The target was a bacterial AMP-activated protein kinase glycogen-binding domain-containing protein.

Target sequence: MSATAVKRKRVKFELNADEDNTVYVAGSFNDWNPKKNKLKFKDGIFATSVLLPRGRYEYKFVVNDTWCVDPDCEEWAPNEMGSLNSIKTVE

Starting nanobody (VHH), numbered sequentially rather than by an antibody scheme: QVQLVESGGGMVQPGGSLRLSCAASGFPFSIFAMSWVRRAPGKGPEWVSTINGDGTYTSYADSVKGRFTISRDNAKNTLYLQMNSLKPEDTALYYCATNGAPSKDGFQHWGQGTQVTVSS

The predicted pose of the binder on its target:
């Protein structure tokens, strides 16, 4: 019997910023790669979706090459140096 | 380009108060979490406090909780640190900083800092 397949959910990342910005999301789900998951501007907001299994993920946005904690996230975690990461919990 | 300019430092007696300011430009300030970081003589950077973009979340190092208050005015692109009940161990160069990549120093852009000296 094969192992139970891990259910993945479509998880949305959104950032309200002016269209002339370049926005990526990086986090524990993509090895903190600031060039892998670009957000697209549509209907007045930057957005992308990532398929993620259930779990707790740390992330940040990268806006014009500057790291940016998600201003609208519900949960925050300090790292060892005291800066913040945003938390996305996938239930 | 990101610019951060701290001011408001000075010399005070123990128990005194100071209010630091940081003028920010070159980025969409209102969506960025901002931090205060301090560096005592001969030591590495120590995180002091962080505030999210709209000011609804704040966090403090244990050593300053109850004494320091971080705030921001997004209309003026300015970050503040109200420091009360100052102690000699609060003596340091205080920096306004943006968050950085988690695998590095934790902060990306820094100002030049403003000196706070607490001595009896």
């Amino acid at each position: 019997m094969s192992a139970t397949a891990v259910k993945r959910k479509r998880v949305k990342f959104e950032l309200n910023a002016d269209e002339d910005n370049t926005v990526y999301v990086a986090g524990s789900f993509n090895d903190w790669n600031p060039k892998k998951n670009k957000l697209k501007f549509k209907d007045g907001i930057f957005a992308t979706s990532v398929l993620l299994p259930r779990g707790r993920y740390e992330y940040k946005f990268v806006v014009n090459d500057t790291w940016c904690v998600d201003p609208d996230c519900e949960e925050w975690a300090p790292n060892e140096m005291g800066s913040l990461n945003s938390i996305k919990t996938v239930e | 380009q990101v610019q951060l300019v701290e001011s408001g430092g000075g010399m005070v007696q123990p128990g005194g108060s100071l209010r630091l300011s940081c003028a920010a430009s070159g980025f969409p300030f209102s969506i960025f979490a901002m931090s205060w970081v301090r560096r005592a003589p001969g030591k590495g950077p120590e995180w002091v406090s962080t505030i999210n973009g709209d000011g609804t979340y704040t966090s403090y190092a244990d050593s300053v909780k109850g004494r320091f208050t971080i705030s921001r005015d997004n209309a003026k692109n300015t970050l503040y640190l109200q420091m009360n009940s100052l102690k000699p161990e609060d003596t340091a160069l205080y920096y306004c900083a943006t968050n950085g990549a988690p695998s590095k120093d934790g902060f990306q852009h820094w100002g030049q800092g403003t000196q706070v000296t607490v001595s009896s």

All structures and binding effects were computed, not measured, and may be mistaken.

## Candidate 1: P102F

The starting nanobody served as the first baseline. P102F replaced a proline in its CDR3 loop that rested against target W32 and W67. The mutation was predicted to weaken affinity for the target greatly. The variant could not be placed reliably on the target. Proline offers a compact ring to tryptophan and also restrains the backbone, so the bulkier phenylalanine may have spoiled both the fit and the loop's shape.

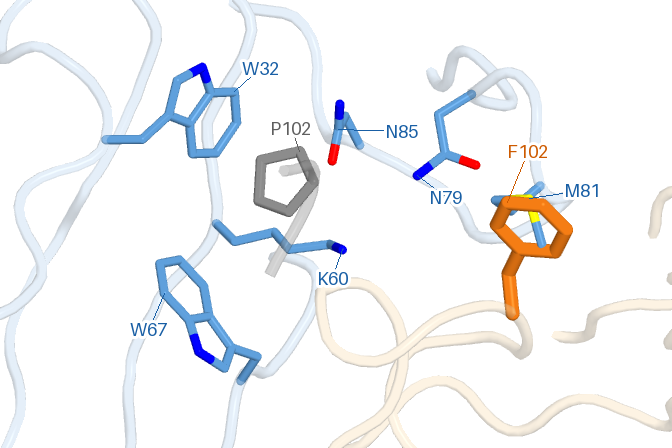
P102F laid onto the earlier pose, with the old side chain gray, the new one orange, and target residues, including W32 and W67, blue. These views use one predicted model apiece and draw its polar contacts as dashes; a bond that most other predictions lack is treated as absent in the text.

## Candidate 2: H109S

H109S shortened a CDR3 residue that only grazed target T66. It was likely a major setback for binding. No dependable model of the complex emerged. So faint a contact hardly explained the loss, although the histidine may have supported the loop in a way that serine could not.

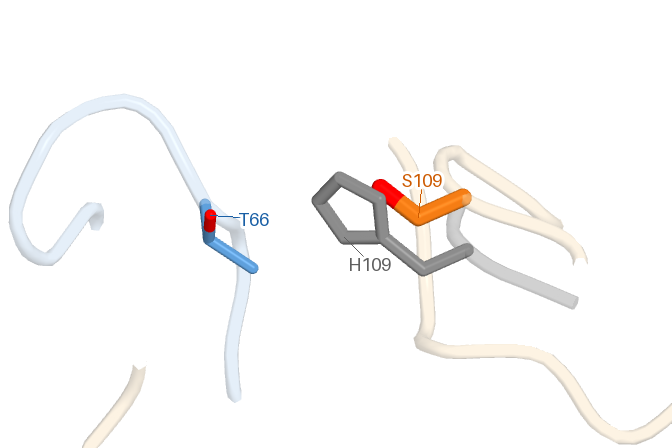
H109S beside target T66.

## Candidate 3: I31V

I31V removed one carbon from a CDR1 side chain that lay against target L15 and C68. Introduced into this binder, it was a predicted setback for binding. The variant's position on the target was uncertain. Because valine is also nonpolar and branched, the result suggested that isoleucine's extra reach mattered.

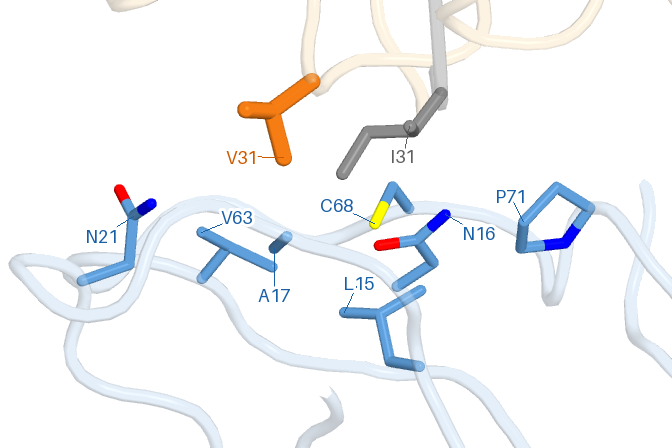
I31V with nearby target residues, including L15, V63 and C68.

## Candidate 4: G100D

G100D added an acidic side chain to a CDR3 glycine whose backbone hydrogen-bonded to target K60. The computed consequence was weakened binding, and the new contacts could not be assigned with confidence. An acid near a lysine can look attractive, but glycine fits tight spaces and adopts unusual backbone angles, and either ability may have been needed here.

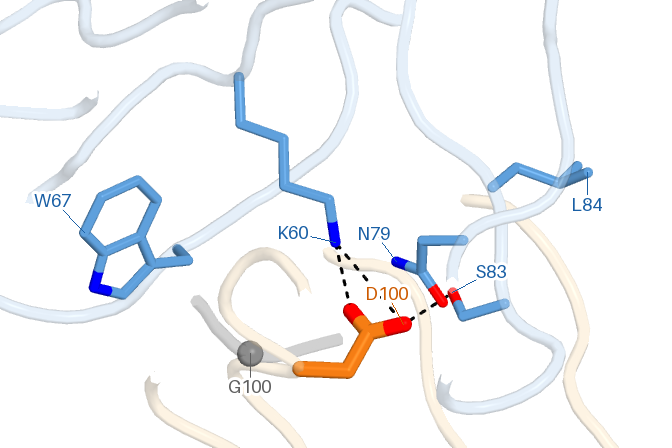
G100D among target K60, W67, N79, S83 and L84.

## Candidate 5: I31M

I31M put a longer, unbranched side chain where the CDR1 isoleucine met target L15 and C68. It yielded a binder expected to grip the target far less firmly than the baseline. The modelling settled on no clear binding arrangement. Together with valine, methionine suggested that this position depended on shape as well as nonpolar character.

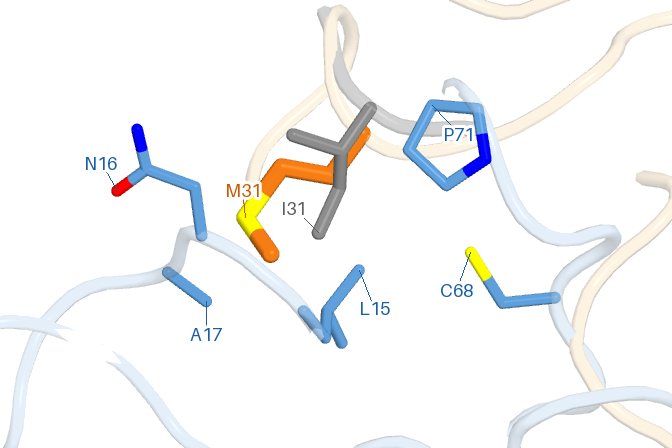
I31M laid onto the earlier pose, near target L15, N16, A17, C68 and P71.

## Candidate 6: N99E

N99E exchanged a neutral CDR3 asparagine, in contact with target V69 and S83, for a longer, negatively charged residue. The mutation improved predicted affinity for the target, and this candidate became the baseline.

The glutamate formed a salt bridge with target K60, lay against and hydrogen-bonded to target S83, and made a hydrogen bond to the backbone of target L84. Its length probably brought the carboxylate to a spot where a positive charge and hydrogen-bond donors could together repay the cost of shedding water.

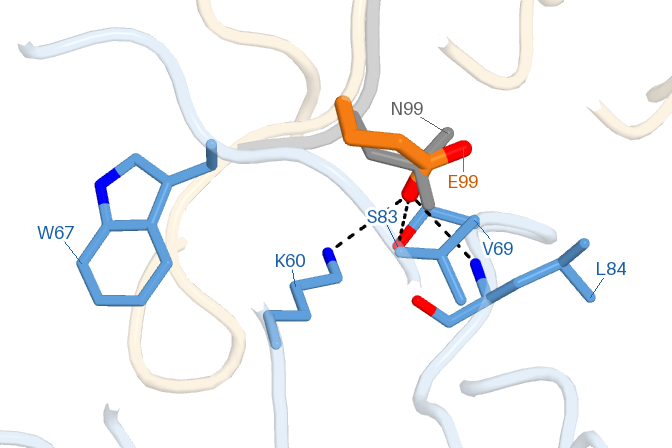
N99E among target K60, W67, V69, S83 and L84.

## Candidate 7: N52F

N52F placed an aromatic ring in CDR2, where the baseline's asparagine only brushed target W76. It was likely an improvement for binding, and it joined N99E in the baseline.

The phenylalanine nestled against target V69, C73, W76 and L84, a largely nonpolar patch that a ring presumably covered better than a small amide. Elsewhere, binder Y57 gained a hydrogen bond to target W76 and binder F107 gained contact with target G82, while binder I31 loosened from target L15. Some of the benefit may therefore have come from a wider adjustment of the interface.

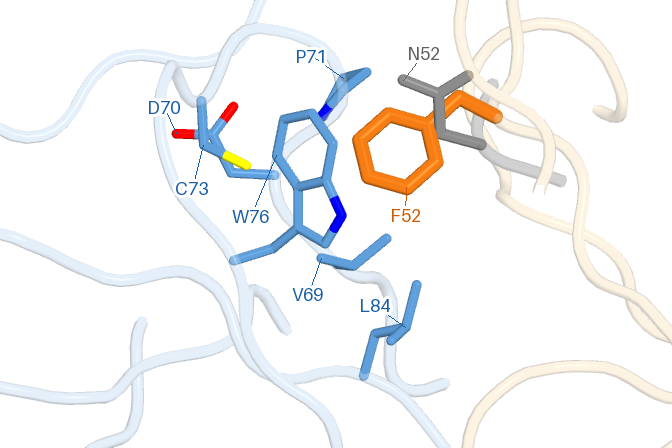
N52F with nearby target residues, including V69, C73, W76 and L84.

## Candidate 8: S103G

S103G removed the side chain of a CDR3 serine that had no persistent contact with the target. Introduced into this binder, it was predicted to be neutral for binding, and the baseline kept its serine. Glycine made no lasting contact either, which suggested that the serine's hydroxyl contributed little to recognition.

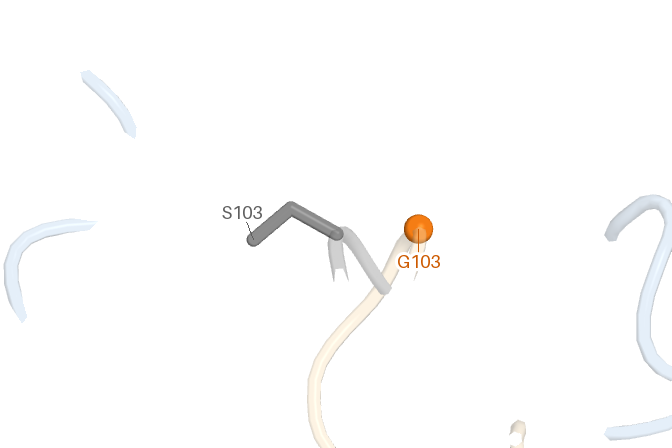
S103G, with no target residue near enough to be drawn.

## Candidate 9: E99V

E99V substituted a short nonpolar residue for the CDR3 glutamate that paired with target K60 and hydrogen-bonded to target S83 and the L84 backbone. The predicted consequence was greatly weakened binding.

Valine touched target W67 and V69 but could make none of those polar bonds. Binder Y57 and G106 also lost their hydrogen bonds to target W76 and S83, respectively, and binder F107 drew away from target G82. Renewed packing of binder I31 against target L15 and C68 evidently did not compensate. The glutamate seemed to help seat the wider interface.

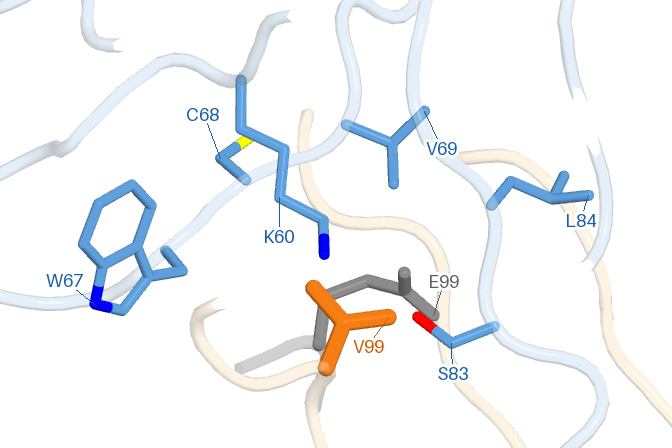
E99V with nearby target residues, including K60, W67, V69 and S83.

## Candidate 10: I31T

I31T introduced a smaller, polar residue in CDR1, where isoleucine now only skimmed the target around L15, V63 and C68. It yielded a binder modelled to hold the target less firmly than the baseline. The nanobody sat differently, and threonine made no consistent contact. Even a lightly engaged isoleucine may have helped to orient the binder.

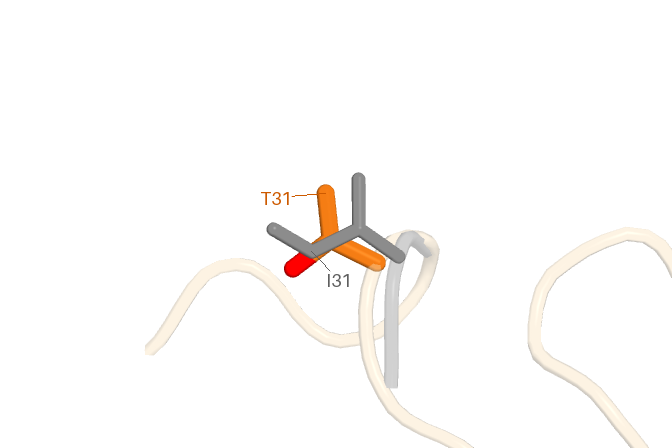
I31T, with the old binder laid onto the new pose and no target residue near enough to be drawn.

## Candidate 11: F107L

F107L replaced a CDR3 ring that lay over target G82 and S83 with a smaller aliphatic group. Predicted affinity for the target fell sharply, and no trustworthy placement of the variant was found. Glycine leaves its backbone accessible, and a flat ring probably covered this stretch of the target better than a branched leucine could.

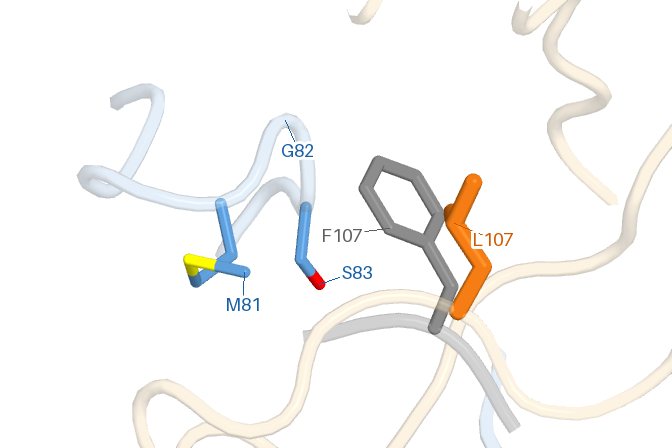
F107L beside target M81, G82 and S83.

## Candidate 12: D105T

D105T removed the negative charge from a CDR3 position in glancing contact with target M81. It was likely a setback for binding. Threonine touched that methionine just as lightly, but binder F107 lost its packing against target G82. The aspartate may thus have acted indirectly, by shaping the loop that carried the ring.

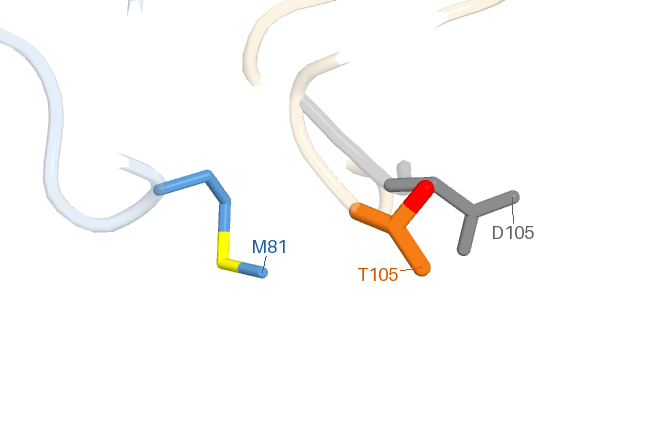
D105T beside target M81.

## Candidate 13: F107R

F107R put a long, positively charged side chain in place of the CDR3 ring covering target G82 and S83. Introduced into this binder, it was computed to be a severe setback for binding. The bound geometry remained unresolved. As with leucine, loss of the aromatic face was a plausible cause, perhaps compounded by the cost of burying a charge.

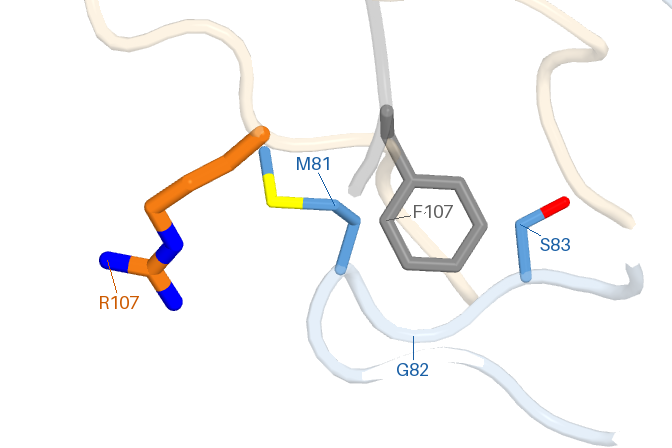
F107R beside target M81, G82 and S83.

## Candidate 14: G53A

G53A added a methyl group to a CDR2 glycine that had no sustained contact with the target. The predicted consequence was strengthened binding, and the mutation entered the baseline alongside N99E and N52F.

Alanine just reached target P71, while neighbouring binder F52 gave up its packing against target V69. These small changes did not account for the gain. Alanine is less flexible than glycine and may have steadied the loop in its bound shape.

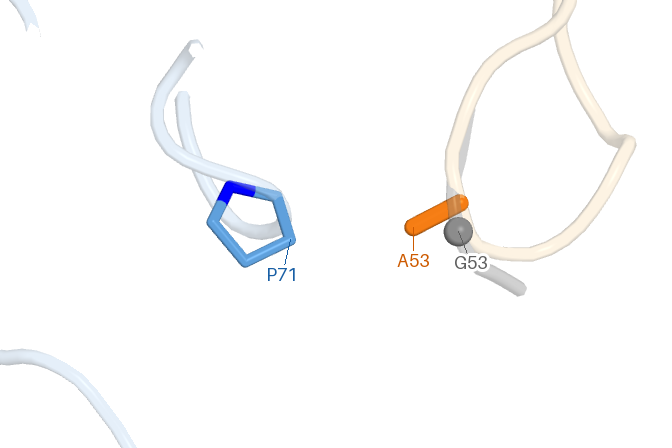
G53A beside target P71.

## Candidate 15: D105I

D105I placed a branched hydrocarbon where the CDR3 aspartate brushed target M81. It yielded a binder predicted to grip the target much less firmly than the baseline. The complex was too uncertain for its contacts to be read. Isoleucine and threonine both lack a charge and branch close to the backbone, and either feature might have disturbed the loop.

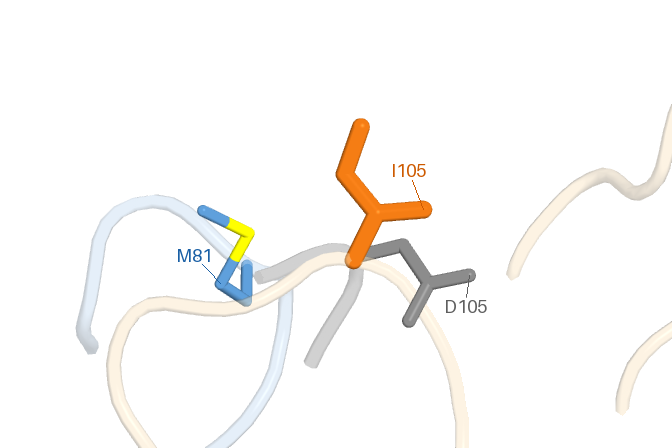
D105I beside target M81.

## Candidate 16: F32N

F32N substituted a small amide for the CDR1 ring that pressed against target V63, T66 and C68. Computed affinity for the target dropped steeply, and the variant took up no well-defined position. Asparagine was probably too small and too polar to cover this mostly nonpolar strand surface.

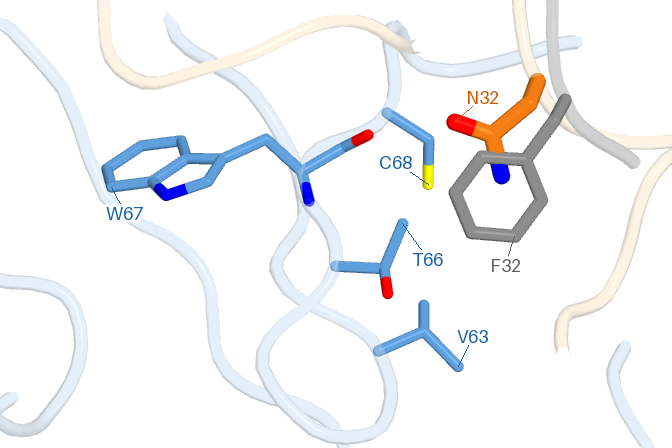
F32N among target V63, T66, W67 and C68.

## Candidate 17: E99S

E99S put a short, hydroxyl-bearing residue in place of the CDR3 glutamate, which formed a salt bridge with target K60, touched target S83 and hydrogen-bonded to the backbone of target L84. It was likely a large setback for binding, and the baseline stood. Serine made only marginal contact with target K60, W67, V69, S83 and L84. Taken with asparagine and valine, it suggested that the site called for glutamate's combination of reach and charge.

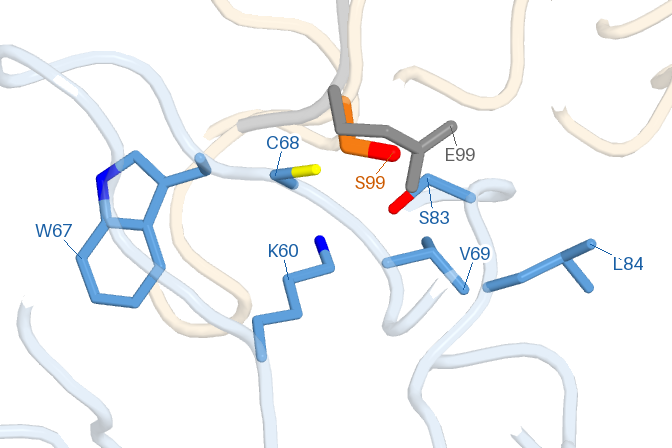
E99S with nearby target residues, including K60, S83 and L84.

## The resulting design

The best design overall carried N52F, G53A and N99E, and was predicted to bind far better than the starting nanobody.

Final sequence: QVQLVESGGGMVQPGGSLRLSCAASGFPFSIFAMSWVRRAPGKGPEWVSTIFADGTYTSYADSVKGRFTISRDNAKNTLYLQMNSLKPEDTALYYCATEGAPSKDGFQHWGQGTQVTVSS

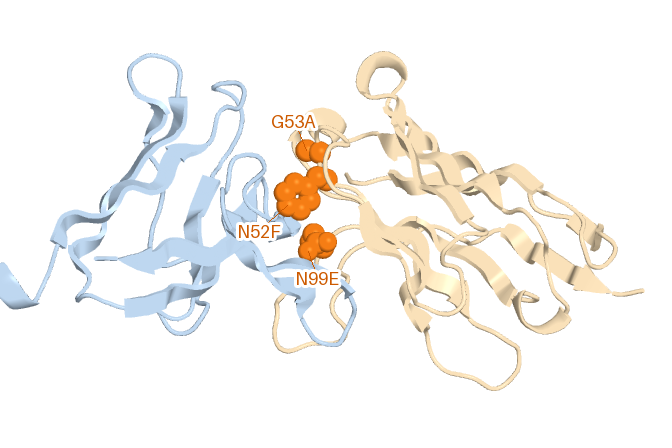
The final complex, with the target pale blue, the binder pale orange and the side chains introduced by N52F, G53A and N99E as orange spheres.

## What the target asked of a binder

The predictions favored a polar anchor in CDR3 flanked by closely fitting nonpolar groups. Binder E99 paired with target K60 and hydrogen-bonded to the backbone of target L84, while the backbones of binder G100 and G106 bonded to target K60 and S83, respectively. Binder Q108 added hydrogen bonds to the target backbone at D65 and W67, and binder H109 bonded to target T66.

Around this anchor, the preferred binder residues were isoleucine at 31 against target L15, phenylalanine at 32 over target V63, T66 and C68, and proline at 102 against target W32, W67 and N85. Phenylalanine was also favored at 52, against target W76 and L84, and at 107, over target S83. Binder T50, Y57 and A101 supplied further packing but, like Q108, were never varied. Alanine at binder position 53 and aspartate at 105 were preferred despite scant contact, possibly for their effect on loop shape.

The predictions argued against replacing binder E99 with a shorter, uncharged residue, giving up the rings at 32, 107 or 109, or adding bulk at 100 or 102. They also disfavored threonine or isoleucine at 105. Even conservative exchanges such as I31V and F107L lowered predicted binding, which suggested that a side chain had to match the shape of this surface as well as its chemistry.